Editing an antibody against a DUF4032 domain

The starting design is an antibody Fv, a paired heavy and light variable domain, set against a largely helical surface of a DUF4032 domain-containing protein from Gammaproteobacteria. The structures here are computed rather than measured, and every effect I report rests on a prediction of the interface.

Target sequence: MQNKKNAEQLTEQQQFDIRLAFQAHEIVEHKYYLSEQQGCDVGLEQSIQNWVASGHARRFSNDFSQNQENIYASCITSCNDKNCNNSCLLSINEVHDLMGDLEK

Starting design: VH: EVQLQQFGAELVKPGASVKISCKASGYTFTDYNMDWVKQSHGKSLEWIGDIYPFFDIVVYNQKFKGKATLTVDKSSSTAYMELRSLTSEDTAIYYCARKNYPAMDHWGQGTSVTVSS VL: DIVMTQSPSSLSVSAGEKVTMSCKSSQSLYKRRSGTSLLAWYQQKPGQPPKLLISGASKRASGVPDRFTGSGSGTDFTLTISSVQAEDLAVYYCQNTLKYPFTFGAGTKLELK

A model of the two together, with the target as the first chain:
């Protein structure tokens, strides 16, 4: 997959929006598991604080940045339609694979 | 008690727009995504998109890009969906639903949108 | 898009009978991080909105009777009702909850004889 070609097809705002959406998904997923662990709804503010304090935010930032051209290229390809602005149809597994996720 | 209040019916002309509302209560509005679903004539369900009120992010089903616009008013805990350039194919019941990752655990009663001349 | 295929399209059974219905996805719904498949089942009674029955292929939602059992993983899923009650008359939908867009199956209609 051509990293540089696909990054050049997305605007800086589009790239930011895609990254923010995956980050938001990670935080919402973290909130779910943290709430199950604590036996109550912990809320997004506390979930973000825990997500940061547990090192997940740093890990996400490093993995995403190192792989961002491949992620953006895969997002464009996943749509099949070139009018897939701000949408990314990759599964969380596909994004984790592209980020080099430790779940391996 | 989680509740999602929708109004029951909208009758609109072709080419017009409609904005339907979903007022949430009984939970912290910004802690959960809100999803929108279309159901035509007792047919299957179509996912339209979801909105993340905390992050101000919207993700659309590509089929509904340009047709639907999702917004929220955080101060009133209300989600909105605007449908534009209405045609008879837009005649359906439209549900809002709270997403409790990974599934929609509470649903509104639906707003019936009828597009006729 | 992930295509969700449900079968049969309808079932007619007597009260107290066991019912199974199938949902198949065109792509795996398995989430490696959690080890679960992100498949949801909904029940829709006439004139009502859908109601969540099962998430994560097998986790019953709060208040759902234990006669409802979700099973399967990957691409093949089953909803089982161990002893059908009159109030179970509905259309049952499965949904992909792994990947945008979160597509639904066409539904299985359950009727009593």
């Amino acid at each position: 997959m051509q990293n540089k070609k696909n990054a050049e097809q997305l605007t800086e705002q589009q790239q930011f929006d895609i990254r923010l959406a995956f980050q938001a998904h990670e935080i919402v997923e973290h909130k779910y598991y943290l709430s199950e662990q604590q036996g109550c709804d912990v809320g997004l503010e506390q979930s973000i604080q825990n997500w940061v304090a547990s090192g997940h935010a740093r890990r996400f930032s490093n993995d995403f940045s190192q792989n961002q051209e491949n992620i953006y290229a895969s997002c464009i390809t996943s749509c099949n339609d070139k009018n897939c602005n701000n949408s990314c149809l990759l599964s969380i597994n596909e994004v984790h694979d592209l980020m080099g996720d430790l779940e391996k | 008690e989680v509740q999602l209040q929708q109004f029951g019916a909208e009758l609109v002309k072709p080419g017009a727009s409609v904005k339907i509302s979903c007022k949430a209560s009984g939970y912290t509005f910004t802690d959960y995504n809100m999803d929108w679903v279309k159901q035509s004539h007792g047919k299957s369900l179509e996912w339209i998109g979801d909105i993340y009120p905390f992050f101000d992010i919207v993700v659309y089903n590509q089929k509904f890009k340009g047709k639907a616009t999702l917004t929220v008013d955080k101060s009133s805990s209300t989600a909105y969906m605007e449908l534009r350039s209405l045609t008879s194919e837009d005649t359906a019941i439209y549900y809002c639903a709270r997403k409790n990752y990974p599934a929609m655990d509470h649903w509104g009663q639906g707003t019936s949108v009828t597009v006729s001349s | 898009d992930i295509v969700m295929t449900q079968s049969p399209s309808s079932l007619s059974v007597s009260a107290g009978e066991k019912v199974t219905m199938s949902c198949k996805s065109s792509q795996s719904l398995y989430k490696r991080r959690s080890g679960t498949s992100l498949l949801a089942w909904y029940q829709q009674k006439p004139g009502q909105p859908p109601k969540l029955l099962i998430s994560g292929a097998s986790k019953r939602a709060s208040g759902v009777p234990d006669r409802f059992t979700g099973s399967g993983s990957g691409t093949d899923f089953t909803l089982t009702i161990s002893s059908v009650q009159a109030e179970d008359l509905a259309v049952y939908y499965c949904q992909n909850t792994l990947k945008y867009p979160f597509t639904f199956g066409a539904g299985t209609k359950l009727e009593l004889k």

Numbering runs sequentially along each chain, and residues labelled heavy or light belong to the antibody; all others are the target's. In heavy CDR-H2, Tyr52, Phe54, Phe55 and Ile57 cover a hydrophobic patch that includes the target's Ala24, Ile27, Val28 and Leu44. Heavy Tyr101 lies against His25, Glu29 and Tyr32. In light CDR-L1, Lys31, Arg32 and Arg33 form salt bridges with the target's Glu29, Asp97 and Glu26, respectively. Each step edits the best design so far, which I call the template.

The first step is light R32Y, and in a word, its predicted effect is neutral. The arginine's salt bridge to Asp97 gives way to a tyrosine resting against Lys104. Either the new contact compensates or the bridge contributes little.

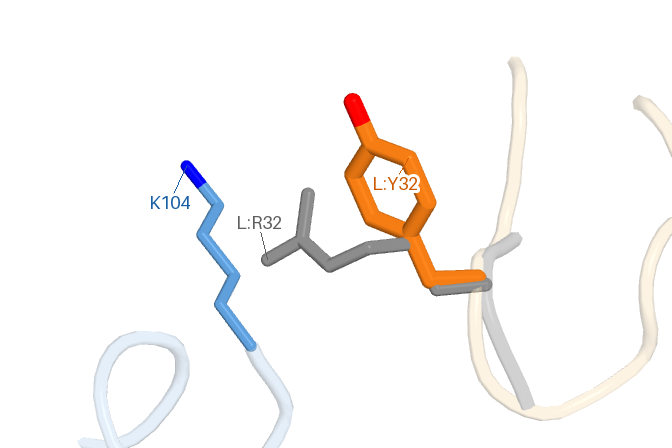
Light R32Y near the target's Lys104, with the old binder laid onto the new pose, the old side chain gray, the new one orange and target residues blue. Here and below, any dashes link polar atoms that lie close in one sampled model; the text counts only contacts that most of the models share.

Next comes light R33A, which leaves the modelled hold neither tighter nor looser. Alanine cannot keep the bridge to Glu26 and only grazes Glu103. Exposed charge pairs compete with water, which may be why this one is so cheap to lose.

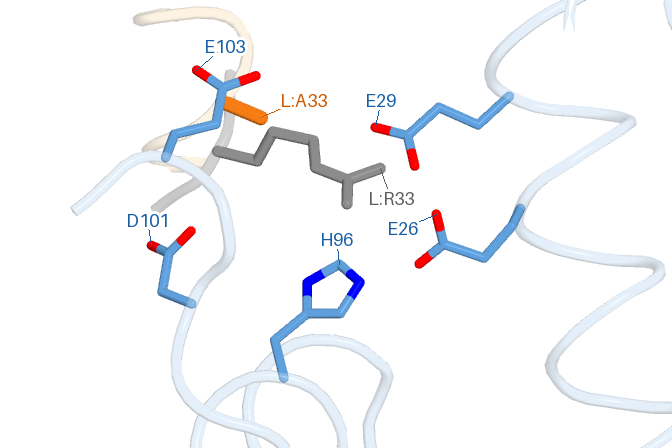
Light R33A with target residues including Glu26 and Glu103.

In this binder, heavy Y52D does not alter predicted binding. The tyrosine lies on Ala24 and Val28, whereas aspartate hardly reaches Ala24. Heavy Phe55 also loses Ile27, while heavy Tyr101 picks up Val28. The large ring appears dispensable.

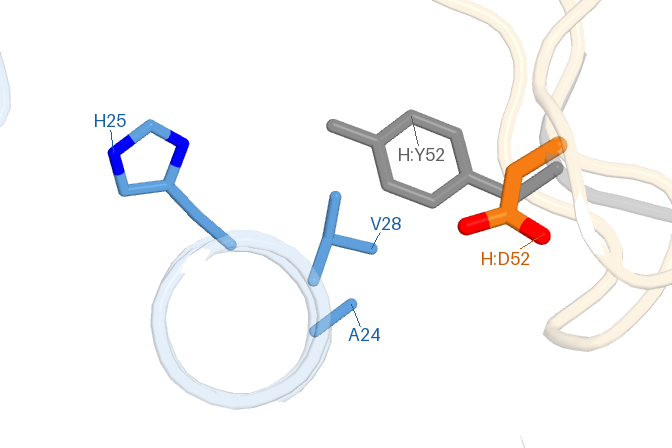
Heavy Y52D with the target's Ala24, His25 and Val28.

Light R32K comes out neutral in the prediction. Lysine keeps the positive charge but not the bridge to Asp97, and just brushes Glu103. Conserving a charge does not guarantee conserving its partner.

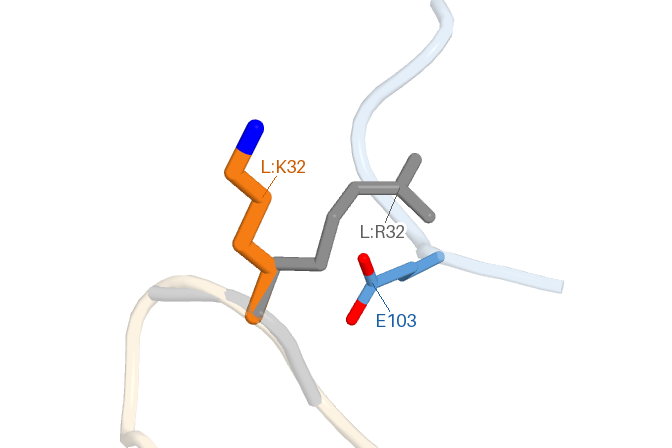
Light R32K near the target's Glu103, with the old binder laid onto the new pose.

With light P101V, in CDR-L3, the computed grip stays about the same. Neither proline nor valine makes steady contact with the target, and the loop seems to tolerate losing proline's backbone constraint.

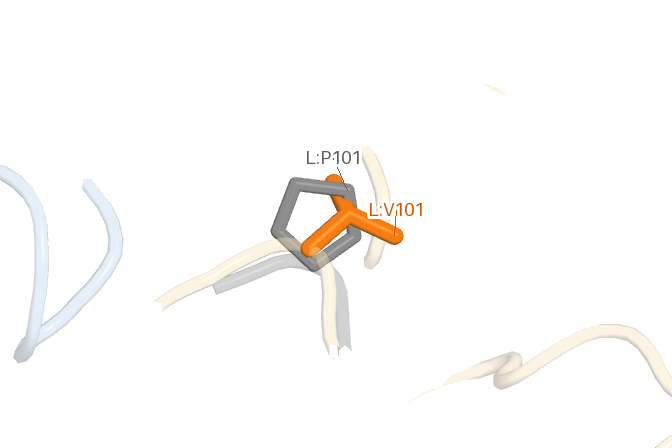
Light P101V, with the old binder laid onto the new pose and no target residue close enough to draw.

Light R33L makes no real difference to predicted binding. Leucine trades the Glu26 bridge for nonpolar contact with His96 and Leu102. Since alanine does just as well, neither charge nor bulk looks necessary here.

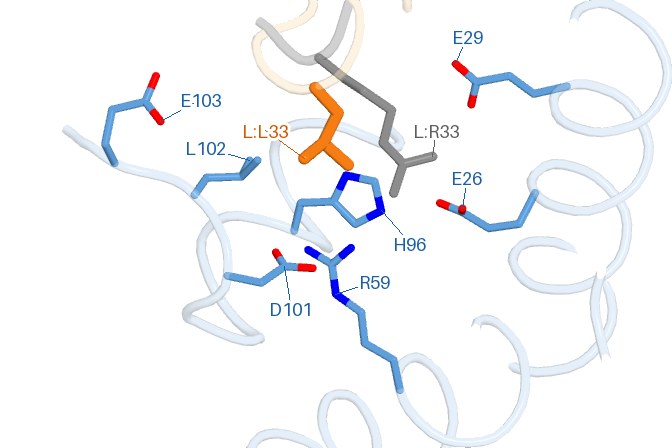
Light R33L with target residues including Glu26, His96 and Leu102.

If I had to sum up the prediction for light S34V in a word, it would be neutral. This CDR-L1 serine skims the target's Tyr33, while valine settles against its Tyr32. A nonpolar side chain suits an aromatic neighbour, but brings no net gain.

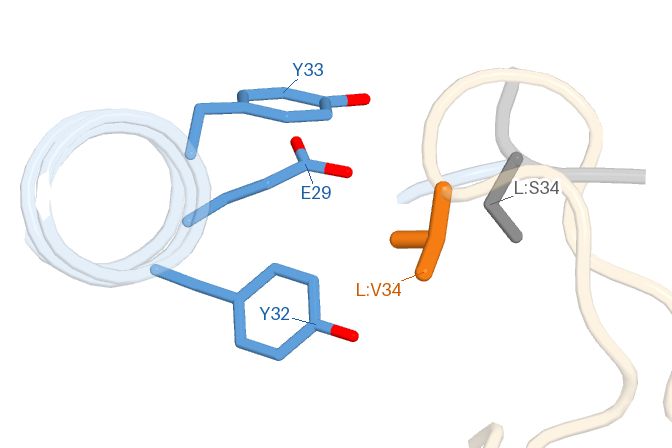
Light S34V with the target's Glu29, Tyr32 and Tyr33.

Light S34Y puts a ring at the same position, and the modelled hold is essentially unchanged. The tyrosine turns serine's glancing touch on Tyr33 into proper packing. Extra contact at this spot apparently counts for little.

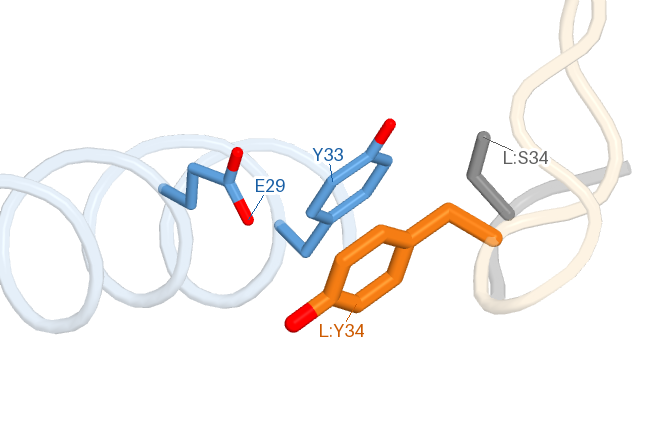
Light S34Y near the target's Glu29 and Tyr33, with the old binder laid onto the new pose.

Light R32N leaves predicted binding where it was. The short, uncharged asparagine gives up the Asp97 bridge and scarcely meets Lys104. With so little replacing it, the bridge itself looks expendable.

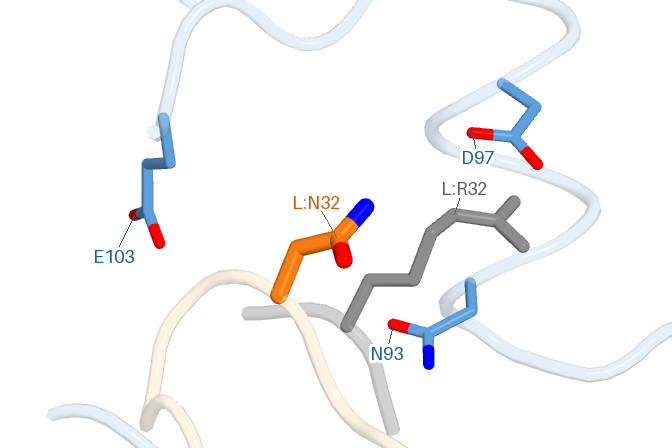
Light R32N with the target's Asn93, Asp97 and Glu103.

For heavy I57A, the computed verdict is neutral. Isoleucine covers Leu20 and Ala21, while alanine keeps only Leu20. Nearby, heavy Phe55 gains contact with Ile48, which may offset the trimming at this edge of the patch.

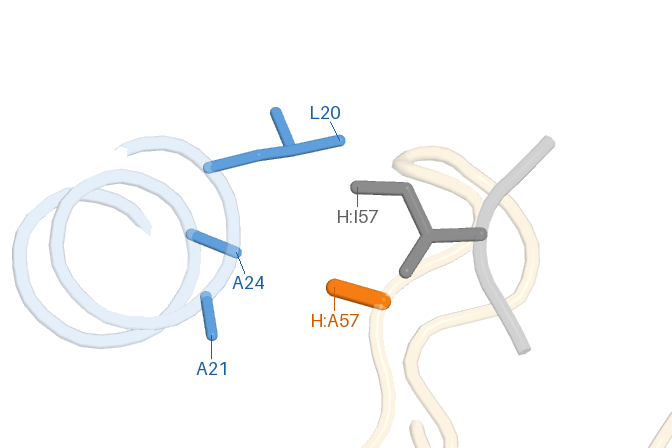
Heavy I57A with the target's Leu20, Ala21 and Ala24.

The next edit is heavy Y52H, and the predicted hold is tighter. Where tyrosine rests on Ala24 and Val28, the smaller histidine only lightly touches Val28 and Leu44. The contacts do not explain the gain, and size alone cannot either, since aspartate was neutral. Heavy His52 joins the template.

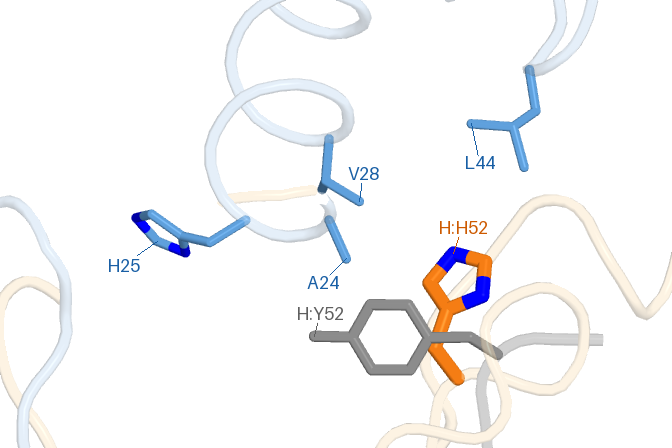
Heavy Y52H with the target's Ala24, His25, Val28 and Leu44.

On this template, light R32S does not shift predicted binding. Arginine bridges to Asp97 and leans on Glu103, while serine has no lasting contact at all. Like the earlier replacements, it suggests that this side chain carries little load.

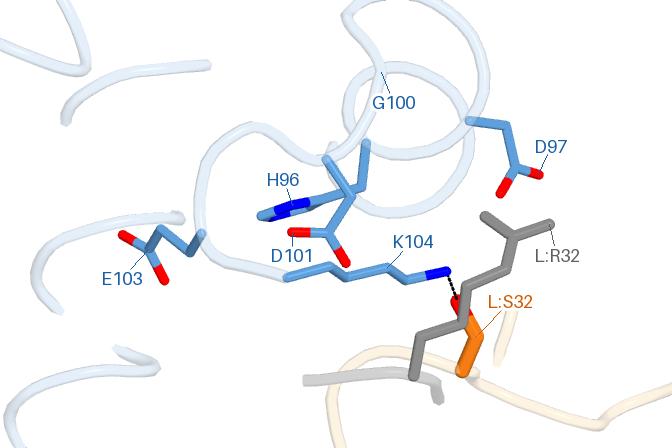
Light R32S with target residues including Asp97 and Glu103.

In a word, light K31Y is predicted to be better. Lysine forms a salt bridge with Glu29 and a hydrogen bond with Asn93. Tyrosine hydrogen-bonds to Glu29 and packs against it, Ile92 and His96, plausibly filling the space between these parts of the target more fully. The backbones of light Tyr30 and Arg32 gain hydrogen bonds to Asn93, and heavy Lys65 gains one to the backbone of Asn83, though heavy Tyr101 loses its bond to Glu29. The edit is carried forward.

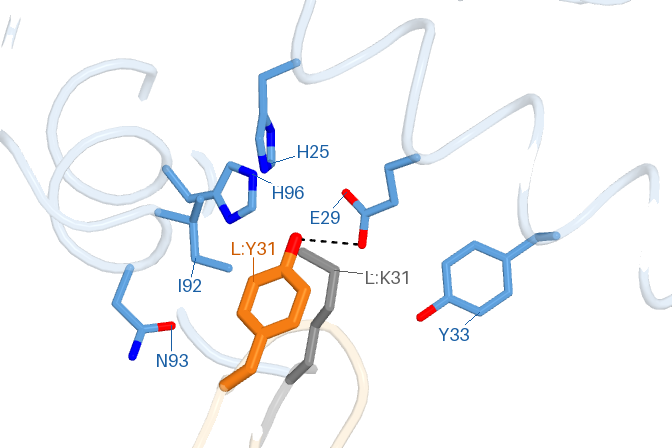
Light K31Y with target residues including Glu29, Ile92, Asn93 and His96.

Light T36S, further along CDR-L1, neither tightens nor loosens the modelled hold. The edit removes only a methyl group, and neither residue steadily touches the target.

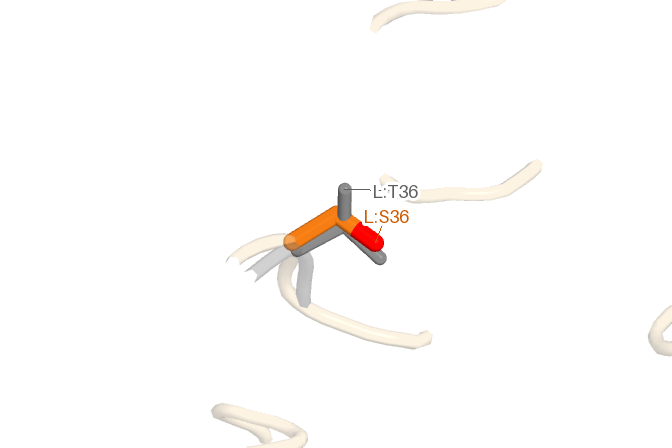
Light T36S, with no target residue close enough to draw.

In this binder, heavy F55V sharply reduces predicted binding. Phenylalanine spans Ala24, Ile27 and Leu44, while the shorter valine reaches only Leu20. More distant contacts go too: heavy Lys65 with Asn83, and light Leu98 with Ile92. I infer that the ring anchors the antibody on this patch and that being hydrophobic is not enough without the reach. The template keeps its phenylalanine.

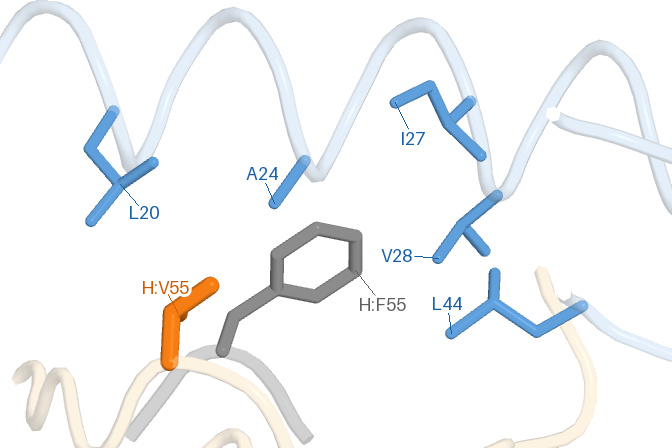
Heavy F55V with the target's Leu20, Ala24, Ile27, Val28 and Leu44.

Light Y31M is computed to be neutral. Methionine still packs on Glu29 and Ile92, but lacks tyrosine's hydrogen bond and its contact with His96. That suggests the advantage over lysine comes mainly from uncharged bulk against this surface, with the hydroxyl optional. Tyrosine stays in the template.

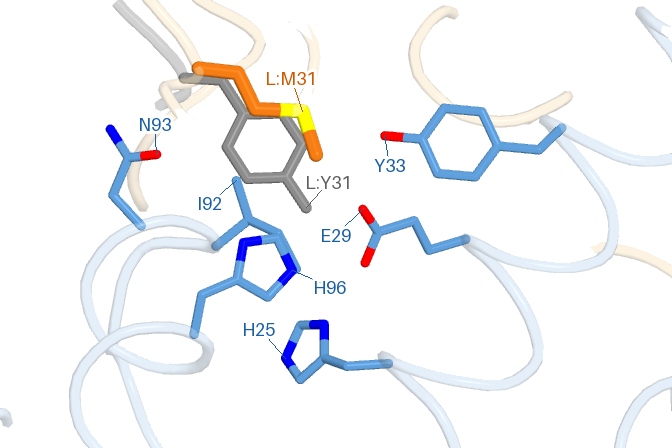
Light Y31M with target residues including Glu29, Ile92 and His96.

With light L98Y, in CDR-L3, the predicted grip tightens. Leucine simply rests on Ile92. Tyrosine lies along Asn93 and Glu94 and hydrogen-bonds to Asp97, while its backbone bonds to Ser91 and Asn93. A ring with a polar tip likely suits this polar stretch better than leucine does. Across the interface, heavy Asp31 and Tyr32 gain contacts with the target's Lys31, while heavy Phe54, Ile57 and Tyr101 shed some packing. This edit is kept.

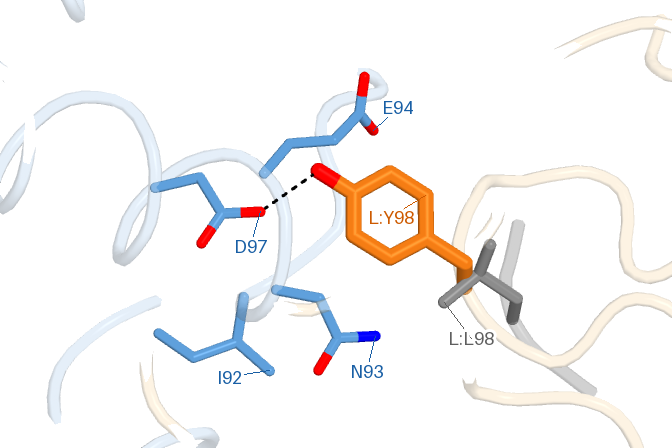
Light L98Y with the target's Ile92, Asn93, Glu94 and Asp97.

The best design overall combines heavy Y52H, light K31Y and light L98Y. It is predicted to bind far better than the start, and its modelled interface is confident.

Final design: VH: EVQLQQFGAELVKPGASVKISCKASGYTFTDYNMDWVKQSHGKSLEWIGDIHPFFDIVVYNQKFKGKATLTVDKSSSTAYMELRSLTSEDTAIYYCARKNYPAMDHWGQGTSVTVSS VL: DIVMTQSPSSLSVSAGEKVTMSCKSSQSLYYRRSGTSLLAWYQQKPGQPPKLLISGASKRASGVPDRFTGSGSGTDFTLTISSVQAEDLAVYYCQNTYKYPFTFGAGTKLELK

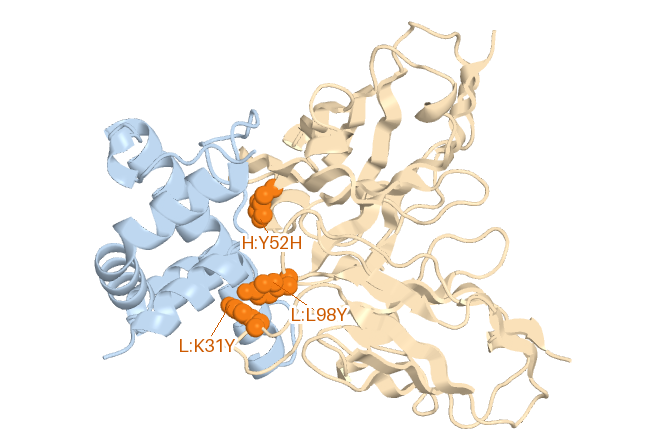
The final complex, with the target pale blue, the binder pale orange and the side chains that differ from the start as orange spheres.

The predictions favor a large hydrophobic side chain, here phenylalanine, at heavy 55 to cover Ala24, Ile27, Val28 and Leu44, with histidine nearby at heavy 52. At light 31 they favor a bulky uncharged residue, tyrosine or methionine, against Glu29. At light 98 they favor tyrosine, which packs and hydrogen-bonds along the stretch from Ser91 to Asp97. Heavy Asp31, Tyr32 and Tyr101 and light Lys59 also contact the target, but no step tests them.

The clearest thing to avoid is shrinking heavy Phe55. Nor do the predictions reward guarding the salt bridges of light 32 and 33, or adding bulk at light 34. They favor covering the hydrophobic patch and fitting the surface around Glu29 and Asn93 closely over simply matching the target's negative charges.